# Reshaping a minibinder for a Clostridium single-stranded DNA-binding protein

The target is a single-stranded DNA-binding protein from Clostridium, possibly just one domain of it. Its site consists of strands and adjoining loops, where aromatic and aliphatic side chains lie among charged ones.

Target sequence: MNKVYLIGRVTRDLELQHYGTSKRSYIQFTLAVNEYNSATKQDSTNFINVVAFDRKAEILSQYITKGHKLSIQGKIRTGSYFDKNNEKKYTVDIILDDFNFIDNKPNVI

Starting binder, a helical design of 82 residues: GPEDQIRFQQLLRLYLQSPPDFTPAQSDAHDEAAYALSKAVENKERSDEIMDRIIEFMEANPGASLSDVIRFMTELAARLAQ

Structure prediction before any mutation:
Amino acid sequence: MNKVYLIGRVTRDLELQHYGTSKRSYIQFTLAVNEYNSATKQDSTNFINVVAFDRKAEILSQYITKGHKLSIQGKIRTGSYFDKNNEKKYTVDIILDDFNFIDNKPNVI
Amino acid sequence: GPEDQIRFQQLLRLYLQSPPDFTPAQSDAHDEAAYALSKAVENKERSDEIMDRIIEFMEANPGASLSDVIRFMTELAARLAQ
């Protein structure tokens, strides 16, 4: 089983991206997930990368701005790539399956 | 440019999420094949064309294993290097 449930806030305005010659949609964004650690008595913020494809990406880009609170569910995907210096870099992303708006309204810019 | 090559690798890995059954060896093989393909990615338009080739292969072969897709990617990279 590979399932993740997160609640967090979008860290910057979203920009819809495209791939393929038919301009299929995708979006990458980061959630700030706050946690209280009772063992250390400290708050912490985790920055989690999320990717959505196709219709979900289009909906997110239309309604989500920086600071919006979302609940998401998806799958963890690990990966790697070679950077411009031919060095291997490792990634962790959540592939979005579903989401809900928590605060029901976008922040006013 | 280099940013296009990096973005291509990242997007391709994320696109191939389903059904993902990456052993460590398959993960390495995928990343090497994606890197080889990325050398043909000189701009966004070229990235899109190569993504189309992979998407078309997967849509034509819905039962293809991850190893089959990696093999296709490797063969495509070799062809594009000619």

Every verdict on binding here comes from a prediction, and the structures too are computed rather than measured. Each trial makes swaps in the baseline, the best binder so far, and is compared with it.

## Q to R at position 9, P to N at position 20

Q9 in helix 1 rests against target Y81 and hydrogen-bonds to the backbone of target F82, while loop residue P20 grazes target R77. What happens when they become R and N?

Predicted binding is weaker, so the baseline stays. The N20 backbone bonds to target R77, but R9 only brushes target F82, and binder Y35 loses its bond to target N86. Giving up the glutamine's contacts probably outweighs the new bond.

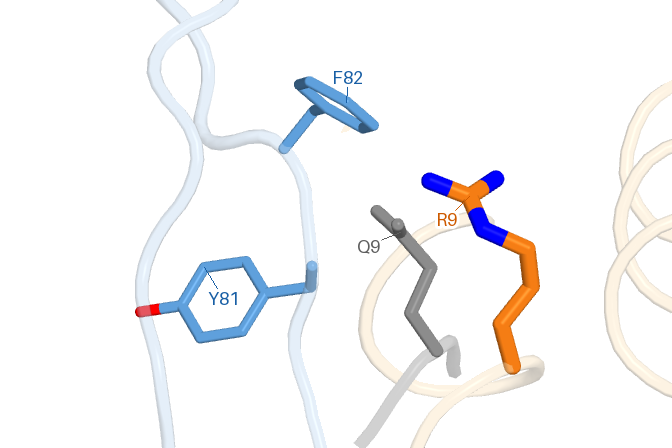
Q to R at position 9, with the old side chain gray, the new one orange and target Y81 and F82 blue. Dashes in these pictures mark polar contacts in a single prediction; the text counts only contacts that most of the models share.

## L to F at position 11, D to Y at position 52

L11 in helix 1 nestles against target Y19, Y26 and F53. D52 in helix 3 contacts target G20 and hydrogen-bonds to target T21. How do F and Y fare here?

They bring a large predicted loss and are dropped. No reliable pose emerges, so contacts cannot explain the result, though both swaps add bulk that may not fit.

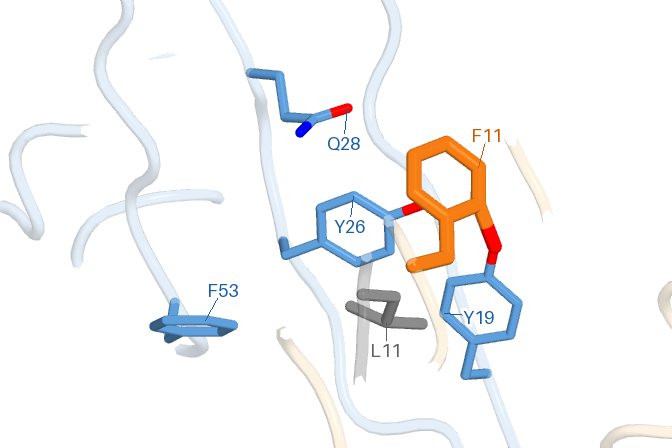
L to F at position 11, with target Y19, Y26, Q28 and F53.

## I to Y at position 6, Y to L at position 35

I6 in helix 1 lies against target Y81 and D83. Y35 in helix 2 meets target F82 and hydrogen-bonds to target N86. What follows from Y and L in their places?

The result is a predicted loss, and the baseline stands. Y6 adds a bond to the backbone of target K84, and binder D31 gains a salt bridge to target K88 but stops packing against target S80. L35 keeps its aromatic neighbour yet lacks the hydroxyl for target N86, which may contribute.

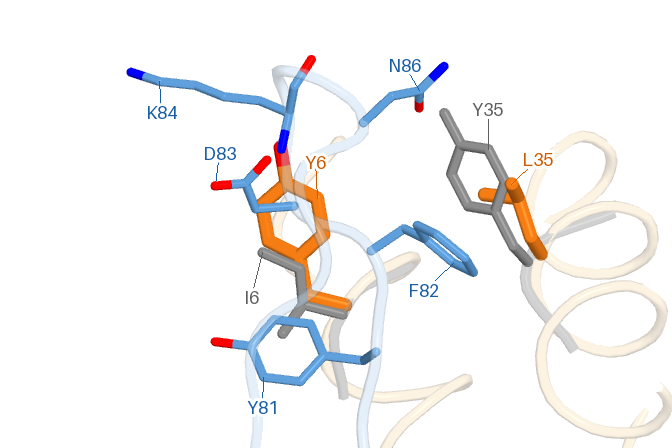
I to Y at position 6 and Y to L at position 35, with target Y81, F82, K84 and N86.

## Q to V at position 9, D to Q at position 31

Q9 engages target Y81 and F82, while D31 in helix 2 hydrogen-bonds to target S80. What do V and Q do instead?

Predicted binding is much weaker, and neither is kept. Q31 still bonds to target S80, but V9 makes no lasting contact, and links to target K88 and N86 vanish. Valine's side chain cannot hydrogen-bond, a plausible part of the cost.

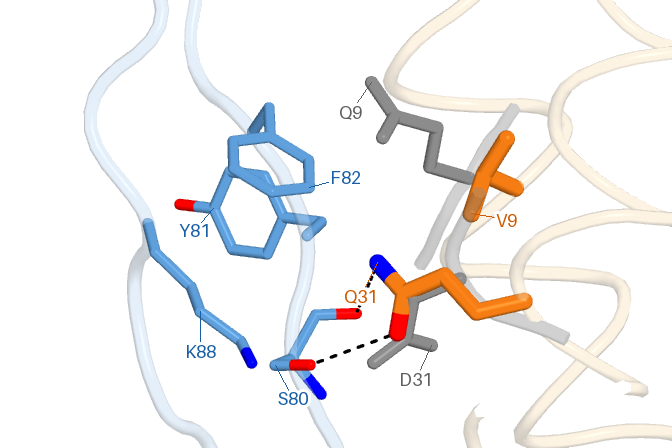
D to Q at position 31 and Q to V at position 9, with target S80, Y81, F82 and K88.

## D to Y at position 31, E to V at position 32

In helix 2, D31 bonds to target S80 and E32 leans on target F82. What if these acids become Y and V?

A large predicted loss leaves the baseline unchanged. The binder cannot be placed with confidence, so crowding by tyrosine is only a guess.

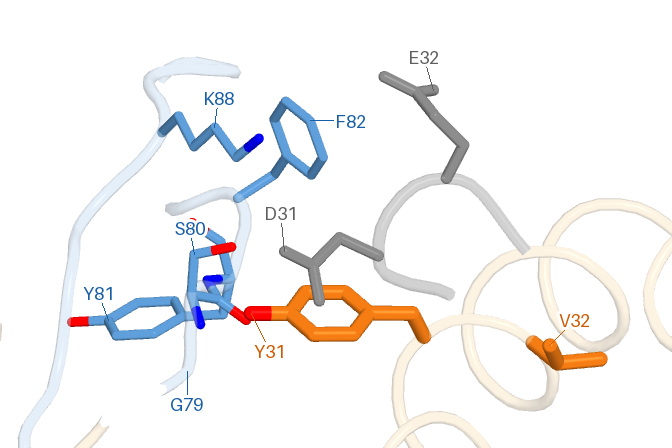
D to Y at position 31 and E to V at position 32, laid onto the earlier pose beside target S80, F82 and K88.

## L to R at position 14, D to E at position 28

L14 in helix 1 sits among target V51, F53, D93 and I95. D28 in helix 2 forms a salt bridge with target K88. How do R and E compare?

Predicted binding falls sharply, and both are discarded. There is no dependable pose to inspect, but a charged arginine may suit that mostly nonpolar patch poorly.

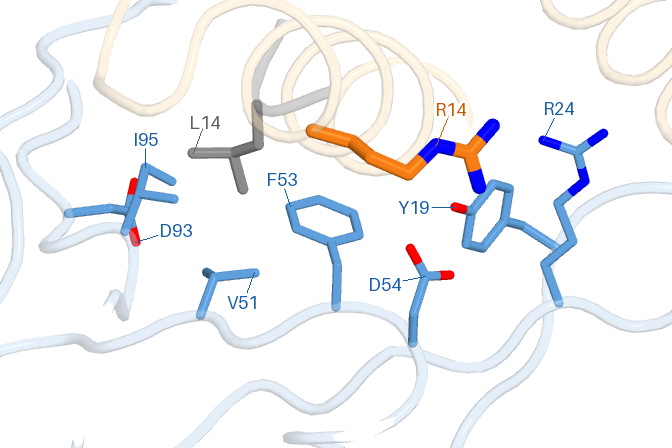
L to R at position 14, laid onto the earlier pose beside target V51, F53, D93 and I95.

## D to S at position 31, E to P at position 49

D31 bonds to target S80, whereas E49 in helix 3 hardly reaches target T21. What comes of S and P here?

The predicted loss is large, so the baseline holds. The pose is too uncertain to show why, although proline could disrupt helix 3.

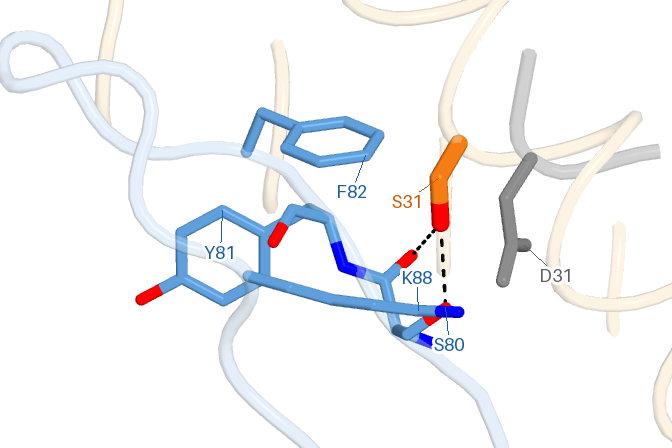
D to S at position 31, with target S80, Y81, F82 and K88.

## L to F at position 11, D to N at position 48

L11 meets target Y19, Y26 and F53. D48 in helix 3 lies against target G20 and T21, bonding to the glycine's backbone. What is the effect of F and N?

Predicted binding weakens, and the pair is set aside. F11 keeps the aromatic partners, but N48 only skims the target, and contacts with target R77 and R24 drop away. A looser hold on the target loop may be responsible.

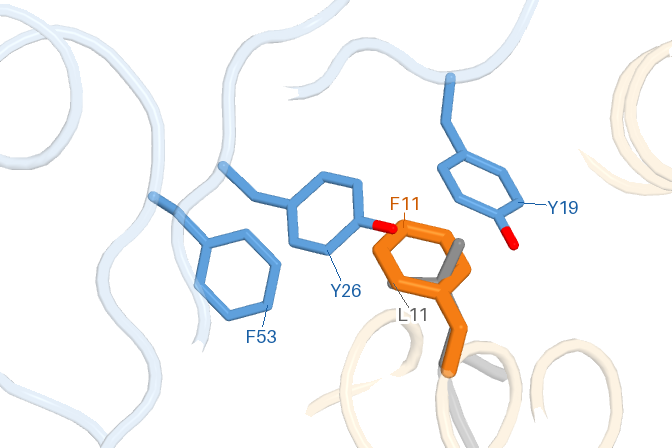
L to F at position 11, with target Y19, Y26 and F53.

## Q to R at position 10, S to Q at position 27

Q10 in helix 1 rests on target Y81, while S27 in helix 2 has no consistent partner. Where do R and Q lead?

They give a predicted gain, and both enter the baseline. R10 keeps target Y81 and adds a salt bridge to target D93, while Q27 just grazes target G79. The charge pairing is a plausible reason, though neither swap is tested alone.

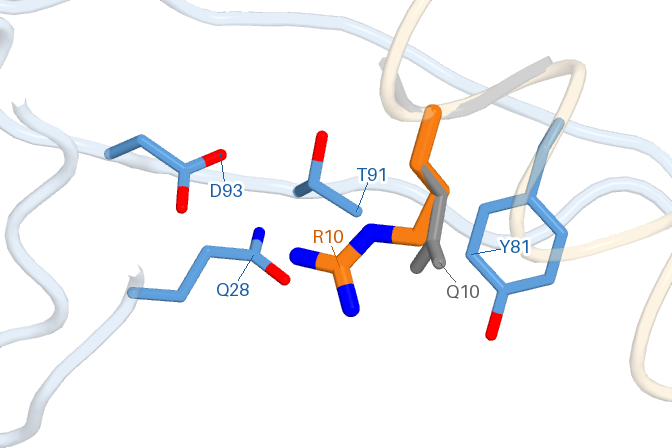
Q to R at position 10, with target Q28, Y81, T91 and D93.

## R to K at position 10, D to T at position 48

R10 contacts target Y81 and D93, and D48 bonds to the backbone of target G20. What happens with K and T?

Predicted binding is far weaker, so neither carries forward. Both still pack against the target, but the salt bridge and backbone bond disappear, as does the bond from binder K44 to target H18. Lost polar links probably matter, and positive charge alone does not preserve the bridge here.

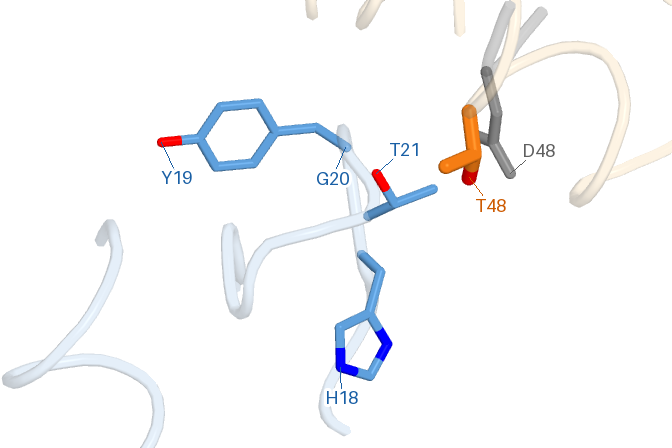
D to T at position 48, with target H18, Y19, G20 and T21.

## Q to L at position 27, E to L at position 49

Q27 and E49 lightly brush target G79 and T21, respectively. What does leucine at both positions do?

It produces a large predicted loss and is not retained. Neither leucine holds a contact, the binder shifts, and some packing against target F53, T21 and R24 is lost. These peripheral polar residues may help position the helices indirectly.

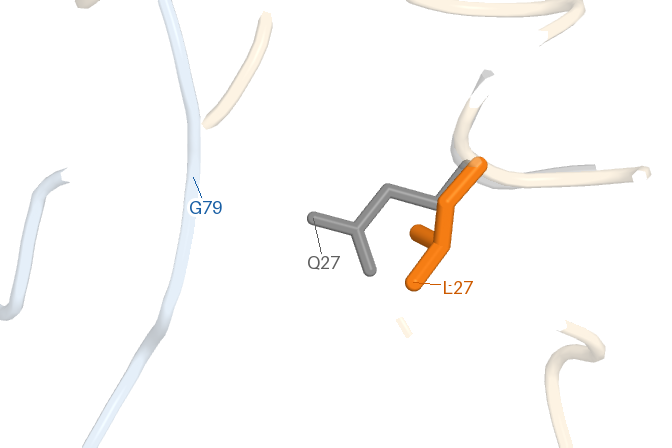
Q to L at position 27, with target G79.

## L to E at position 11, R to I at position 13

L11 faces target Y19, Y26 and F53. R13, also in helix 1, covers target G79 and bonds to the backbone of target T78. How do E and I perform?

Predicted binding drops steeply, and the baseline remains. E11 hydrogen-bonds to target Y26 but leaves target F53, while I13 meets target G79 and S80 without the backbone bond. Helix 3 also loses contacts with target T21 and R24. A charge among aromatic rings and the missing bond may both hurt.

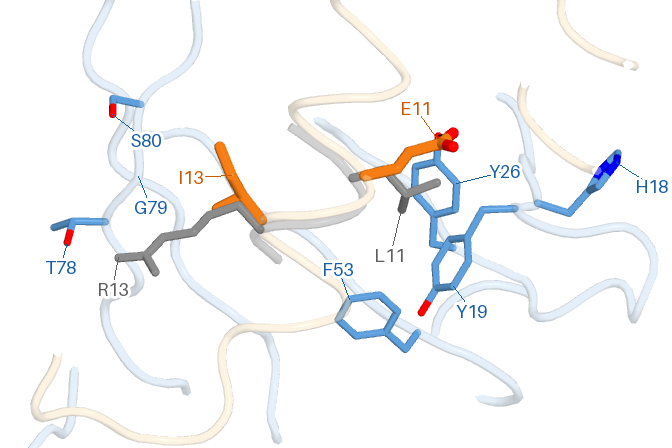
L to E at position 11 and R to I at position 13, with target Y19, Y26, F53, T78 and G79.

## L to E at position 11, Y to M at position 15

L11 and Y15 in helix 1 share target Y19, with L11 also reaching target Y26 and F53. What if they become E and M?

This pair is dropped after a predicted loss. M15 keeps target Y19, while E11 again trades target F53 for a bond to target Y26, and packing thins elsewhere. The milder loss than in the previous trial hints that keeping binder R13 helps.

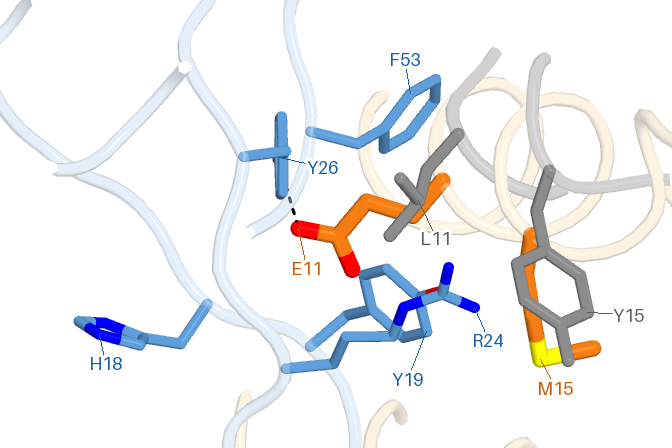
L to E at position 11 and Y to M at position 15, with target Y19, Y26 and F53.

## S to A at position 18, Q to Y at position 27

S18 in helix 1 grazes target R77, and Q27 grazes target G79. What do A and Y change?

Predicted binding is weaker, leaving the baseline as it is. A18 and Y27 make only glancing contact with target R77 and T78, so the contacts offer no clear explanation.

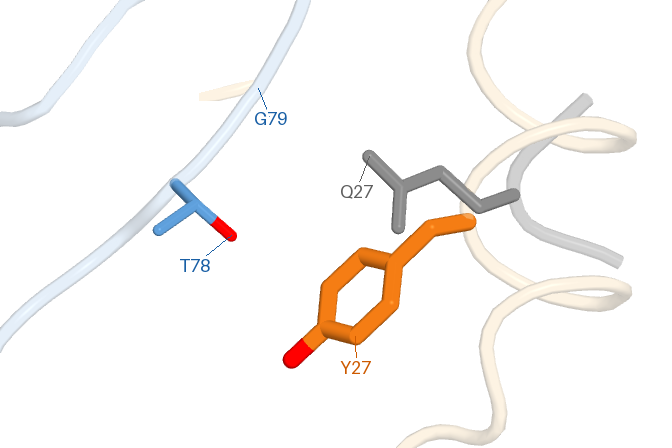
Q to Y at position 27, with target T78 and G79.

## R to Q at position 7, P to F at position 20

R7 in helix 1 scarcely meets target Y26, and P20 has no stable contact in this baseline. How do Q and F turn out?

Predicted binding is stronger, and both join the baseline. Q7 has no regular partner, while the F20 backbone bonds to target R77. Binder Y15 takes over target F53 from binder L11, and binder Q17 and S18 gain target T78 and I95. The end of helix 1 may sit more snugly. The bond to target R77 is no guarantee, since binder N20 also makes it in the first trial.

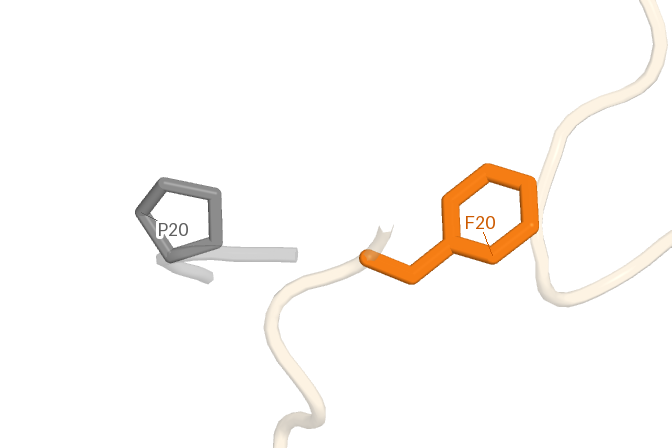
P to F at position 20, with the old binder laid onto the new pose.

## L to I at position 11, I to W at position 55

L11 now touches target Y19 and Y26, and I55 in helix 3 lies against target Y19 and R24. What results from I and W?

A predicted loss keeps the baseline in place. W55 retains its partners, but I11 loses target Y19. Although binder Q7 and R10 gain contacts, binder Y15, Q17 and S18 lose some, suggesting that helix 1 sits less well.

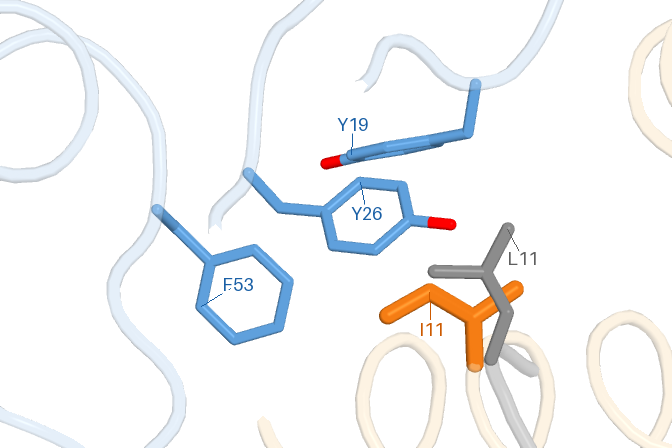
L to I at position 11, with target Y19, Y26 and F53.

## The resulting design and what the target wants

The best design carries R to Q at position 7, Q to R at position 10, P to F at position 20 and S to Q at position 27. Its predicted binding is stronger than the starting binder's, and its interface is modelled with confidence.

Final sequence: GPEDQIQFQRLLRLYLQSPFDFTPAQQDAHDEAAYALSKAVENKERSDEIMDRIIEFMEANPGASLSDVIRFMTELAARLAQ

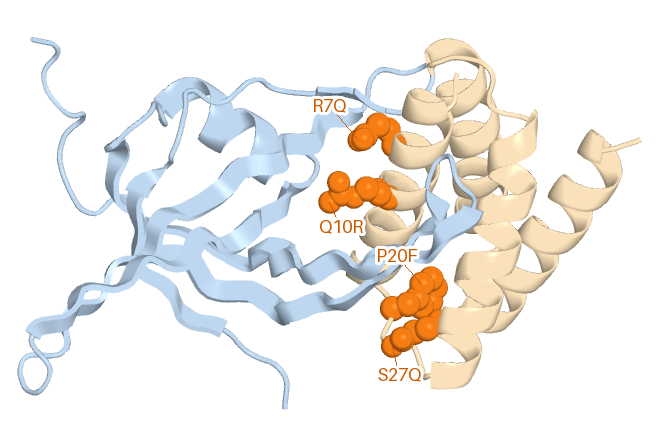
The final complex, with the target pale blue, the binder pale orange and the changed side chains as orange spheres.

The predictions favor a nonpolar centre on helix 1, with binder L11, L14 and Y15 covering target Y19, Y26, V51, F53 and I95. Around it, they favor polar side chains that reach the target's backbone: binder Q9, R13, K44, D48 and D52. Binder D31 and Y35 supply hydrogen bonds to target S80 and N86, while binder D21, D28 and E59 pair with target R77, K88 and R24. Binder R10 and F20 each arrive in a favorable pair, though the salt bridge to target D93 is absent from the final model.

The predictions disfavor designs with charge at position 11 or 14, proline in helix 3, leucines at positions 27 and 49, or replacements for binder Q9, L11, D31 or D48. Because all swaps come in pairs, each of these preferences remains an inference.